The target was a DUF4864 domain-containing protein from Rhodobacterales.

Target sequence: MFRPMIAAMLFLAGLSFSHPARADDPAAIEAVILSQIDAFRADDFDTAFTFASPNIRRIFRTPDRFGQMVREGYPMVWRPASVQFAPLIEAPDGWVQRVLFTDADGRLHIARYQMIRDGGAWRIDGVALERDAQQGV

Starting nanobody, numbered sequentially along the chain: QVQLVESGGGLVQVGGSLRLSCVVSGSYSDYYLMGWYRQAPGKRREMVADIYSDGSTDYAGSVKGRFTISRDNAKKTSYLQMNNVKPEDTGVYYCRLRTWGSYWGQGTQVTVSS

This is the structural model for those sequences.
Amino acid sequence: MFRPMIAAMLFLAGLSFSHPARADDPAAIEAVILSQIDAFRADDFDTAFTFASPNIRRIFRTPDRFGQMVREGYPMVWRPASVQFAPLIEAPDGWVQRVLFTDADGRLHIARYQMIRDGGAWRIDGVALERDAQQGV
Amino acid sequence: QVQLVESGGGLVQVGGSLRLSCVVSGSYSDYYLMGWYRQAPGKRREMVADIYSDGSTDYAGSVKGRFTISRDNAKKTSYLQMNNVKPEDTGVYYCRLRTWGSYWGQGTQVTVSS
């Protein structure tokens, strides 16, 4: 079943865009985040680190340090039971992708991904956990 | 969980010196950027200085040569040494910690009087 084609003006008028944003940006951002999560699931921190922004690479300098931080501080991102994307939004500090994770215990976590373009590719410039997702603990 | 507490703000005369401190608790990693930002009345918050865990630094042009950022990793503390202060340095100074996440302190007031 095909949804009716919504005019480009409709989507450019309201969603997370200040306009004009590229129509493929939401899918490209989701693909980057999912590719990094796939790398985490394989404990391939060399590959996972390639999706990090230059700033994140400067902070951690090595994939091993980055991987240690992820395993210790973000176990719900390292080994998610489920991954769901909220709408991409433009905030004053750039593009923000919220991602809903469930962990092995079934608890919901919301991670705020800060996204930037770096050399024509989307990169992950930071991930912060939002406390309101912890309500059911 | 991560908490940042600034201290050392206050009144300082033009040309004087002041040292700000920021103590971090609850950090997940030893690998983080510590920074200082400031906000003058009626202006946007601006970067002042950053220091990485390897000791490398970046400064805003308006403070280079007058301010020095440093860190003590064992104490999880960042310092901003403000020398030769000017009236335009007046504002609220915020500590920032950046890992994969980003965290801010509550701010400490610096007032430069002539």

All structures and effects on binding described here were a model's predictions, presumably reasonable but never measured.

The first mutant combined Tyr31→Asp in CDR1 with Thr99→Val in CDR3, and its predicted affinity was higher. Tyr31 had packed against the target's Phe60 and Arg65. Aspartate kept that packing and added salt bridges to Arg61 and Arg65, a likely source of the gain. Val99, like the threonine, only grazed the target's Ile56, Ile59 and Phe60. This mutant became the parent.

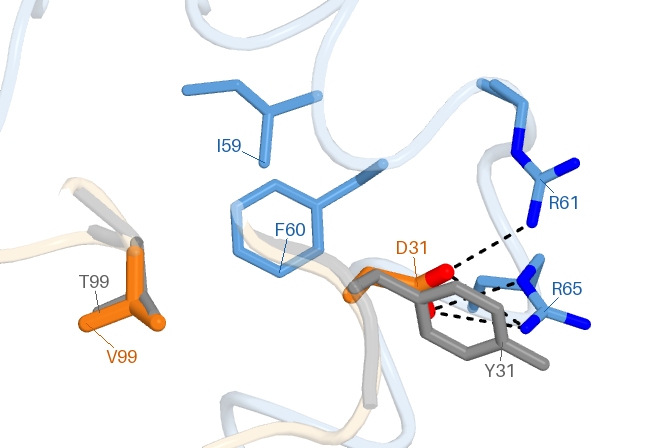
Tyr31→Asp and Thr99→Val near target Ile59, Phe60, Arg61 and Arg65, with old side chains gray, new ones orange and target residues blue. Dashes in these pictures mark polar contacts in a single prediction; a bond that most other predictions lack is treated as absent in the text.

Ser56→Thr in CDR2 with Gly101→Pro in CDR3 gave much lower predicted affinity. No reliable pose emerged. In the parent, Ser56 had hydrogen-bonded to target Arg58, and Gly101 had made a backbone hydrogen bond with Val127 in a target strand. Proline lacks an amide hydrogen and restricts the backbone, so it may have disrupted this pairing.

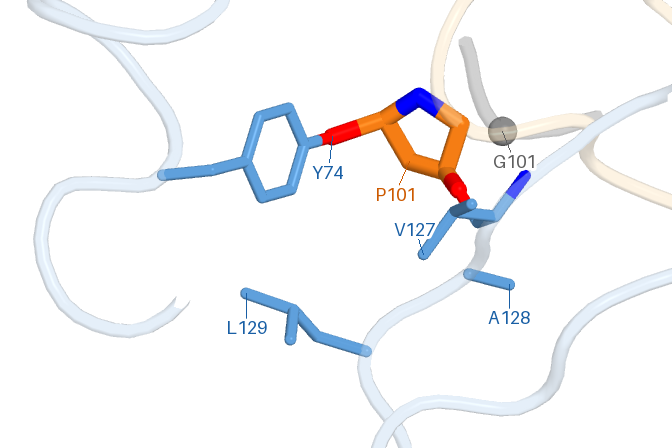
Gly101→Pro with target Tyr74, Val127, Ala128 and Leu129.

With Ser56→Thr, Val99→Thr and Trp100→Tyr, predicted affinity was lower. Both threonines kept their predecessors' contacts. Trp100, in CDR3, had filled a largely hydrophobic pocket between the target's helices and strand. Tyrosine kept the backbone bond to Val127 and reached Gln36 and Ile124, but lost Phe40, Val70 and Val77, suggesting that the smaller ring filled the pocket less well.

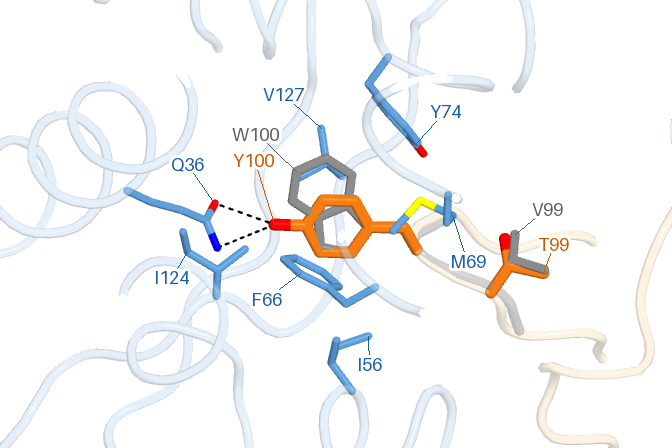
Trp100→Tyr and Val99→Thr with target Gln36, Ile56, Phe66, Met69, Tyr74, Ile124 and Val127.

Pairing Arg98→Asn in CDR3 with Trp100→Tyr left predicted affinity far lower. Tyr100 sat as in the previous mutant. Arg98 had formed a salt bridge with target Asp125 and a hydrogen bond to its backbone, whereas the short asparagine merely packed on Ile59. Losing the link to Asp125 probably compounded the poorer fit in the pocket.

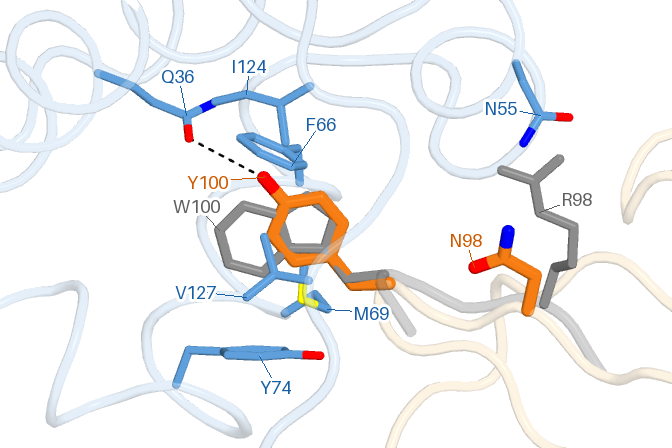
Trp100→Tyr and Arg98→Asn with target Gln36, Asn55, Phe66, Met69, Tyr74, Ile124 and Val127.

Asp31→Gln and the CDR2 edit Tyr52→Trp lowered predicted affinity sharply. The binder shifted, and the neutral Gln31 made no lasting contact. Tyr52 had lain against target Arg58 and Ile59; tryptophan instead packed on Arg61 and hydrogen-bonded to the Ile59 backbone. The binder's Arg98 also lost hold of Asp125. Either the missing charge or the larger ring could have driven the shift.

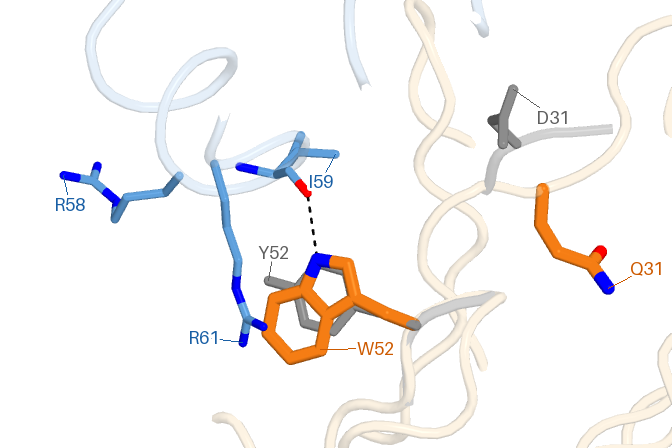
Tyr52→Trp and Asp31→Gln with target Arg58, Ile59 and Arg61, the old binder overlaid on the new pose.

For Ser29→Leu in CDR1 with Val99→Pro, predicted affinity was much lower. The model could not place this mutant with confidence. Ser29 had rested on target Met69, where leucine may have been too bulky, while a proline just before Trp100 could have distorted CDR3.

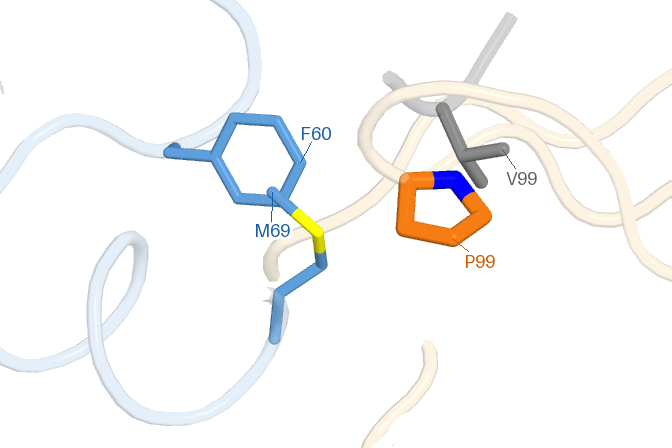
Val99→Pro with target Phe60 and Met69.

Tyr52→Val with Arg98→Tyr left predicted affinity about the same. Valine kept contact with target Arg58 but not Ile59. Tyr98 packed on the target's Asn55, Ile56 and Ile59 and hydrogen-bonded to Asp125, including its backbone, so a positive charge seemed dispensable here. The salt bridge to Arg58 passed from the binder's Asp58 to its Asp50. Gains and losses may have cancelled, and the parent was retained.

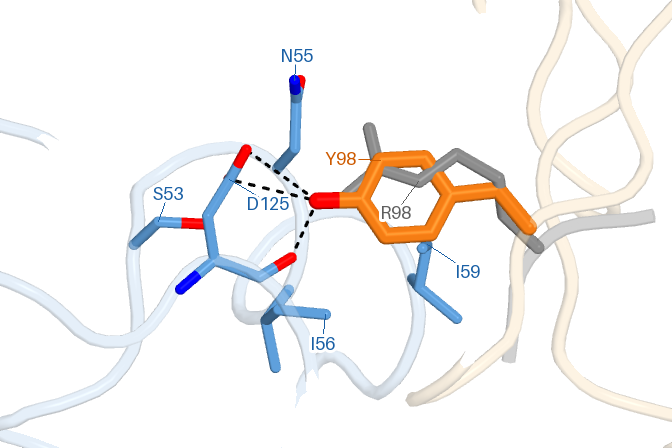
Arg98→Tyr with target Ser53, Asn55, Ile56, Ile59 and Asp125.

The mutant carrying Leu33→Ile in CDR1, Tyr52→Met and Ser56→Phe had lower predicted affinity. Ile33 packed on target Ile59 as leucine had, but Met52 touched only Arg58. Phe56, lacking a hydroxyl, lost the hydrogen bond to that arginine, and the salt bridge from the binder's Asp58 disappeared too. A looser grip on Arg58 plausibly contributed.

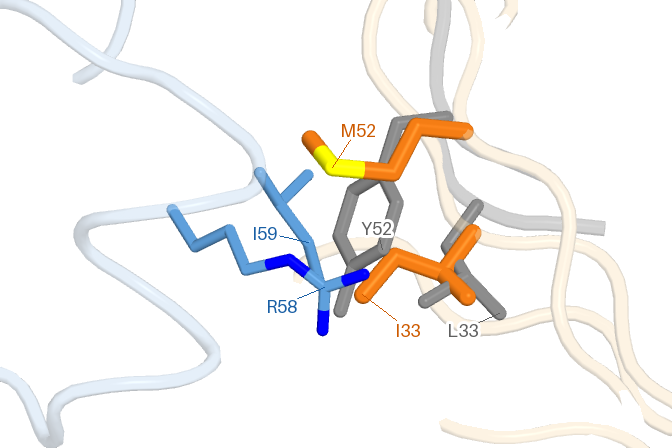
Tyr52→Met and Leu33→Ile with target Arg58 and Ile59.

Asp31→Ser together with Tyr103→Arg in CDR3 brought a large fall in predicted affinity. No dependable pose was found. Serine could not have replaced the salt bridges to target Arg61 and Arg65. Tyr103 had only brushed target Tyr74, so the contacts said little about its role.

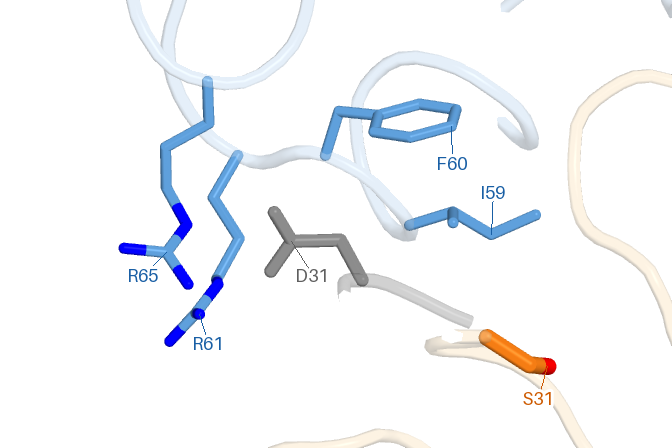
Asp31→Ser with target Ile59, Phe60, Arg61 and Arg65, the mutant overlaid on the parent's pose.

When Asp31→Thr was joined by Gly101→Arg, predicted affinity was far lower. Thr31 scarcely reached target Arg65 and formed no salt bridges. Arg101 packed on Ala128 but lost the backbone bond to Val127. The failure to keep this pairing suggested that it suited a small, flexible residue, although either edit could explain the decline.

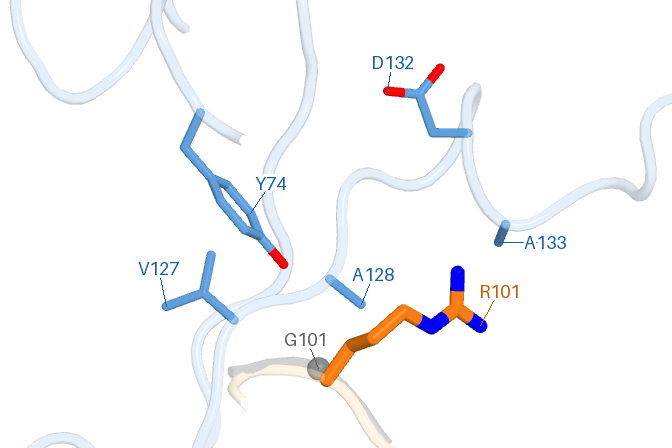
Gly101→Arg with target Tyr74, Val127, Ala128, Asp132 and Ala133.

Asp30→Lys in CDR1, with Arg98→Lys and Ser102→Thr in CDR3, gave higher predicted affinity. Asp30 had made no stable contact, but the longer lysine hydrogen-bonded to target Gln68. Lys98 gave up the salt bridge to Asp125, yet kept the bond to its backbone and packed on Ile59. Neither residue at 102 engaged the target, while the binder's Tyr52 gained a hydrogen bond to Asn55. No single edit could be credited, and all three passed into the new parent.

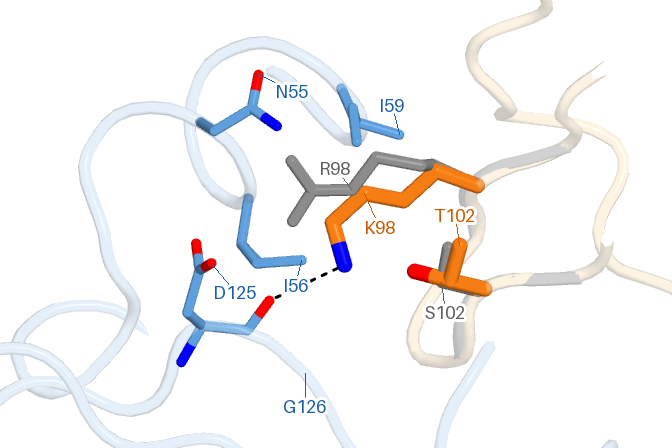
Arg98→Lys and Ser102→Thr with target Asn55, Ile56, Ile59, Asp125 and Gly126.

Leu33→Thr, Ser56→Asp and Trp100→Met made predicted affinity much lower. The new Asp56 formed a salt bridge with target Arg58, but Thr33 hardly touched Ile59, and the binder's Tyr52 lost both Ile59 and Asn55. Met100 kept the backbone bond to Val127 and reached Phe60, while losing Phe40, Phe66, Val70 and Val77. The lost hydrophobic packing apparently outweighed the new charge pair.

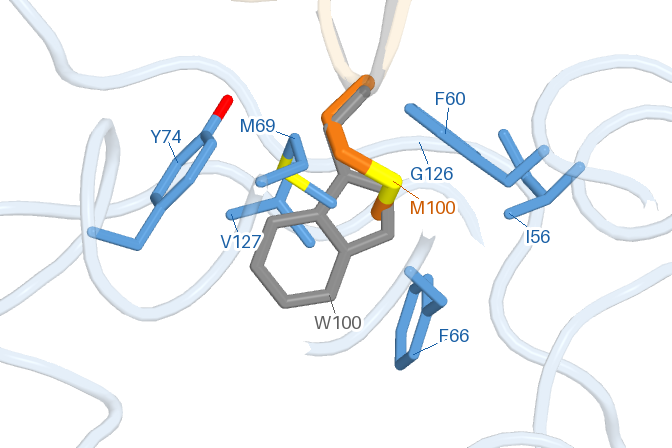
Trp100→Met with target Ile56, Phe60, Phe66, Met69, Tyr74, Gly126 and Val127.

For Lys30→Tyr, Asp58→Gln in CDR2 and Trp100→Met, predicted affinity was far below the parent's. Tyr30 lost the hydrogen bond to target Gln68, and Gln58 made only glancing contact with target Arg58 in place of a salt bridge. Methionine again seemed to underfill the pocket, and the binder's Gly101 no longer paired with Val127.

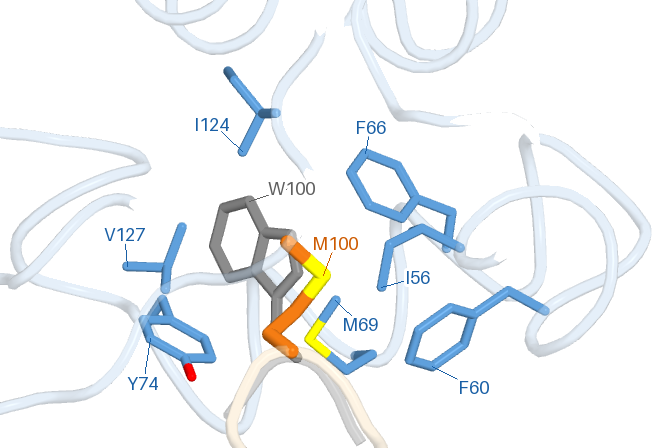
Trp100→Met with target Ile56, Phe60, Phe66, Met69, Tyr74, Ile124 and Val127.

The adjacent CDR1 edits Asp31→Leu and Tyr32→Ile cut predicted affinity steeply. The binder adopted a different pose, with Leu31 making no consistent contact. Tyr32 had skimmed target Ile59, whereas Ile32 lay against Met69, Glu72 and Gly73. The lost salt bridges may have helped fix the parent's orientation.

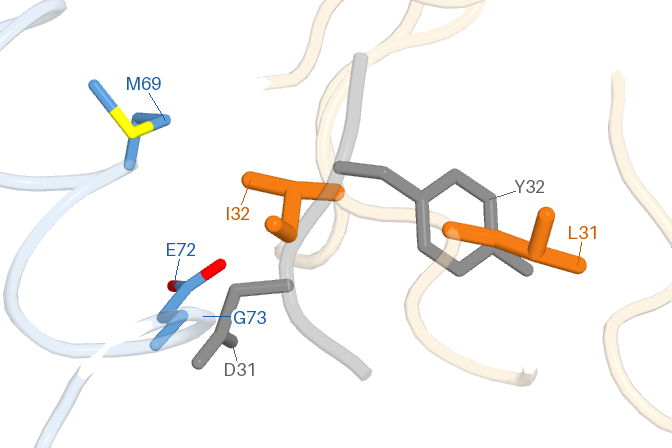
Asp31→Leu and Tyr32→Ile with target Met69, Glu72 and Gly73, the old binder overlaid on the new pose.

Ser29→Val with Asp31→Trp resulted in lower predicted affinity. Valine lost the serine's light contact with target Phe60 and Met69. Trp31 packed on Phe60, Arg65 and Gln68 but could form no salt bridges, although the binder's Asp54 gained one with Arg61. Aromatic packing, like that of the original tyrosine, seemed only a partial substitute for aspartate.

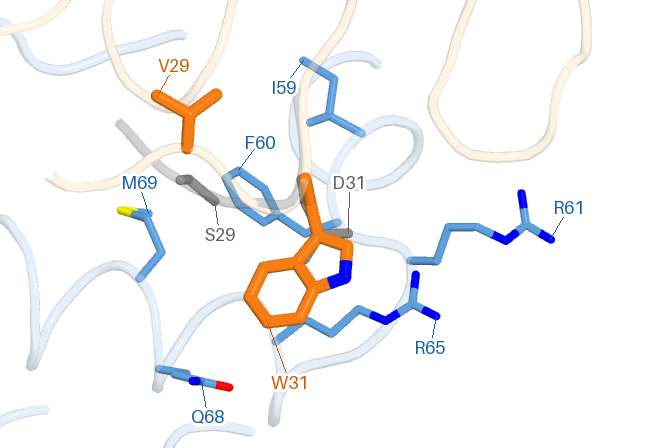
Asp31→Trp and Ser29→Val with target Ile59, Phe60, Arg61, Arg65, Gln68 and Met69.

The best design overall carried Asp30→Lys, Tyr31→Asp, Arg98→Lys, Thr99→Val and Ser102→Thr. Its predicted affinity was much higher than the starting nanobody's, and its interface was modelled with confidence.

Final sequence: QVQLVESGGGLVQVGGSLRLSCVVSGSYSKDYLMGWYRQAPGKRREMVADIYSDGSTDYAGSVKGRFTISRDNAKKTSYLQMNNVKPEDTGVYYCRLKVWGTYWGQGTQVTVSS

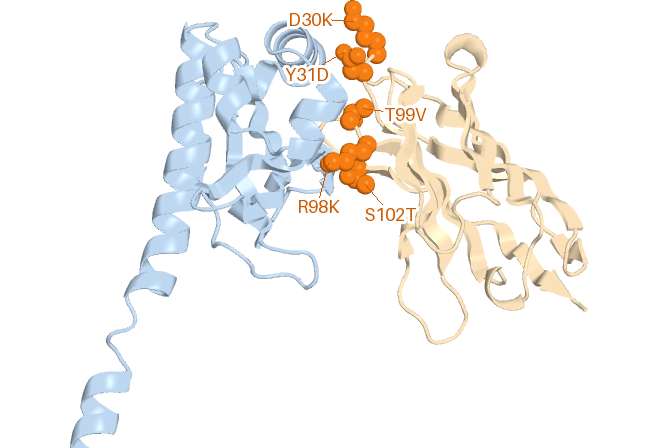
The final complex, with the target pale blue, the binder pale orange and side chains differing from the start as orange spheres.

Although edits were never tested singly, the predictions favored a consistent pattern. Tryptophan at binder position 100 suited the pocket lined by the target's Phe40, Ile56, Phe66, Met69, Val70, Tyr74 and Val77, with glycine at 101 continuing the backbone pairing to Val127. Aspartate at 31 complemented target Arg61 and Arg65, and lysine at 30 reached Gln68. Position 98 appeared to need a side chain able to hydrogen-bond to the Asp125 backbone, as lysine, arginine and tyrosine did. The target's Ile59 was covered by hydrophobic packing from the binder's Leu33 and Tyr52, and its Arg58 was met by a hydroxyl at 56 and a carboxylate at 58. The predictions argued against smaller residues at 100, uncharged ones at 31, proline at 99 or 101, and a large side chain in place of Gly101.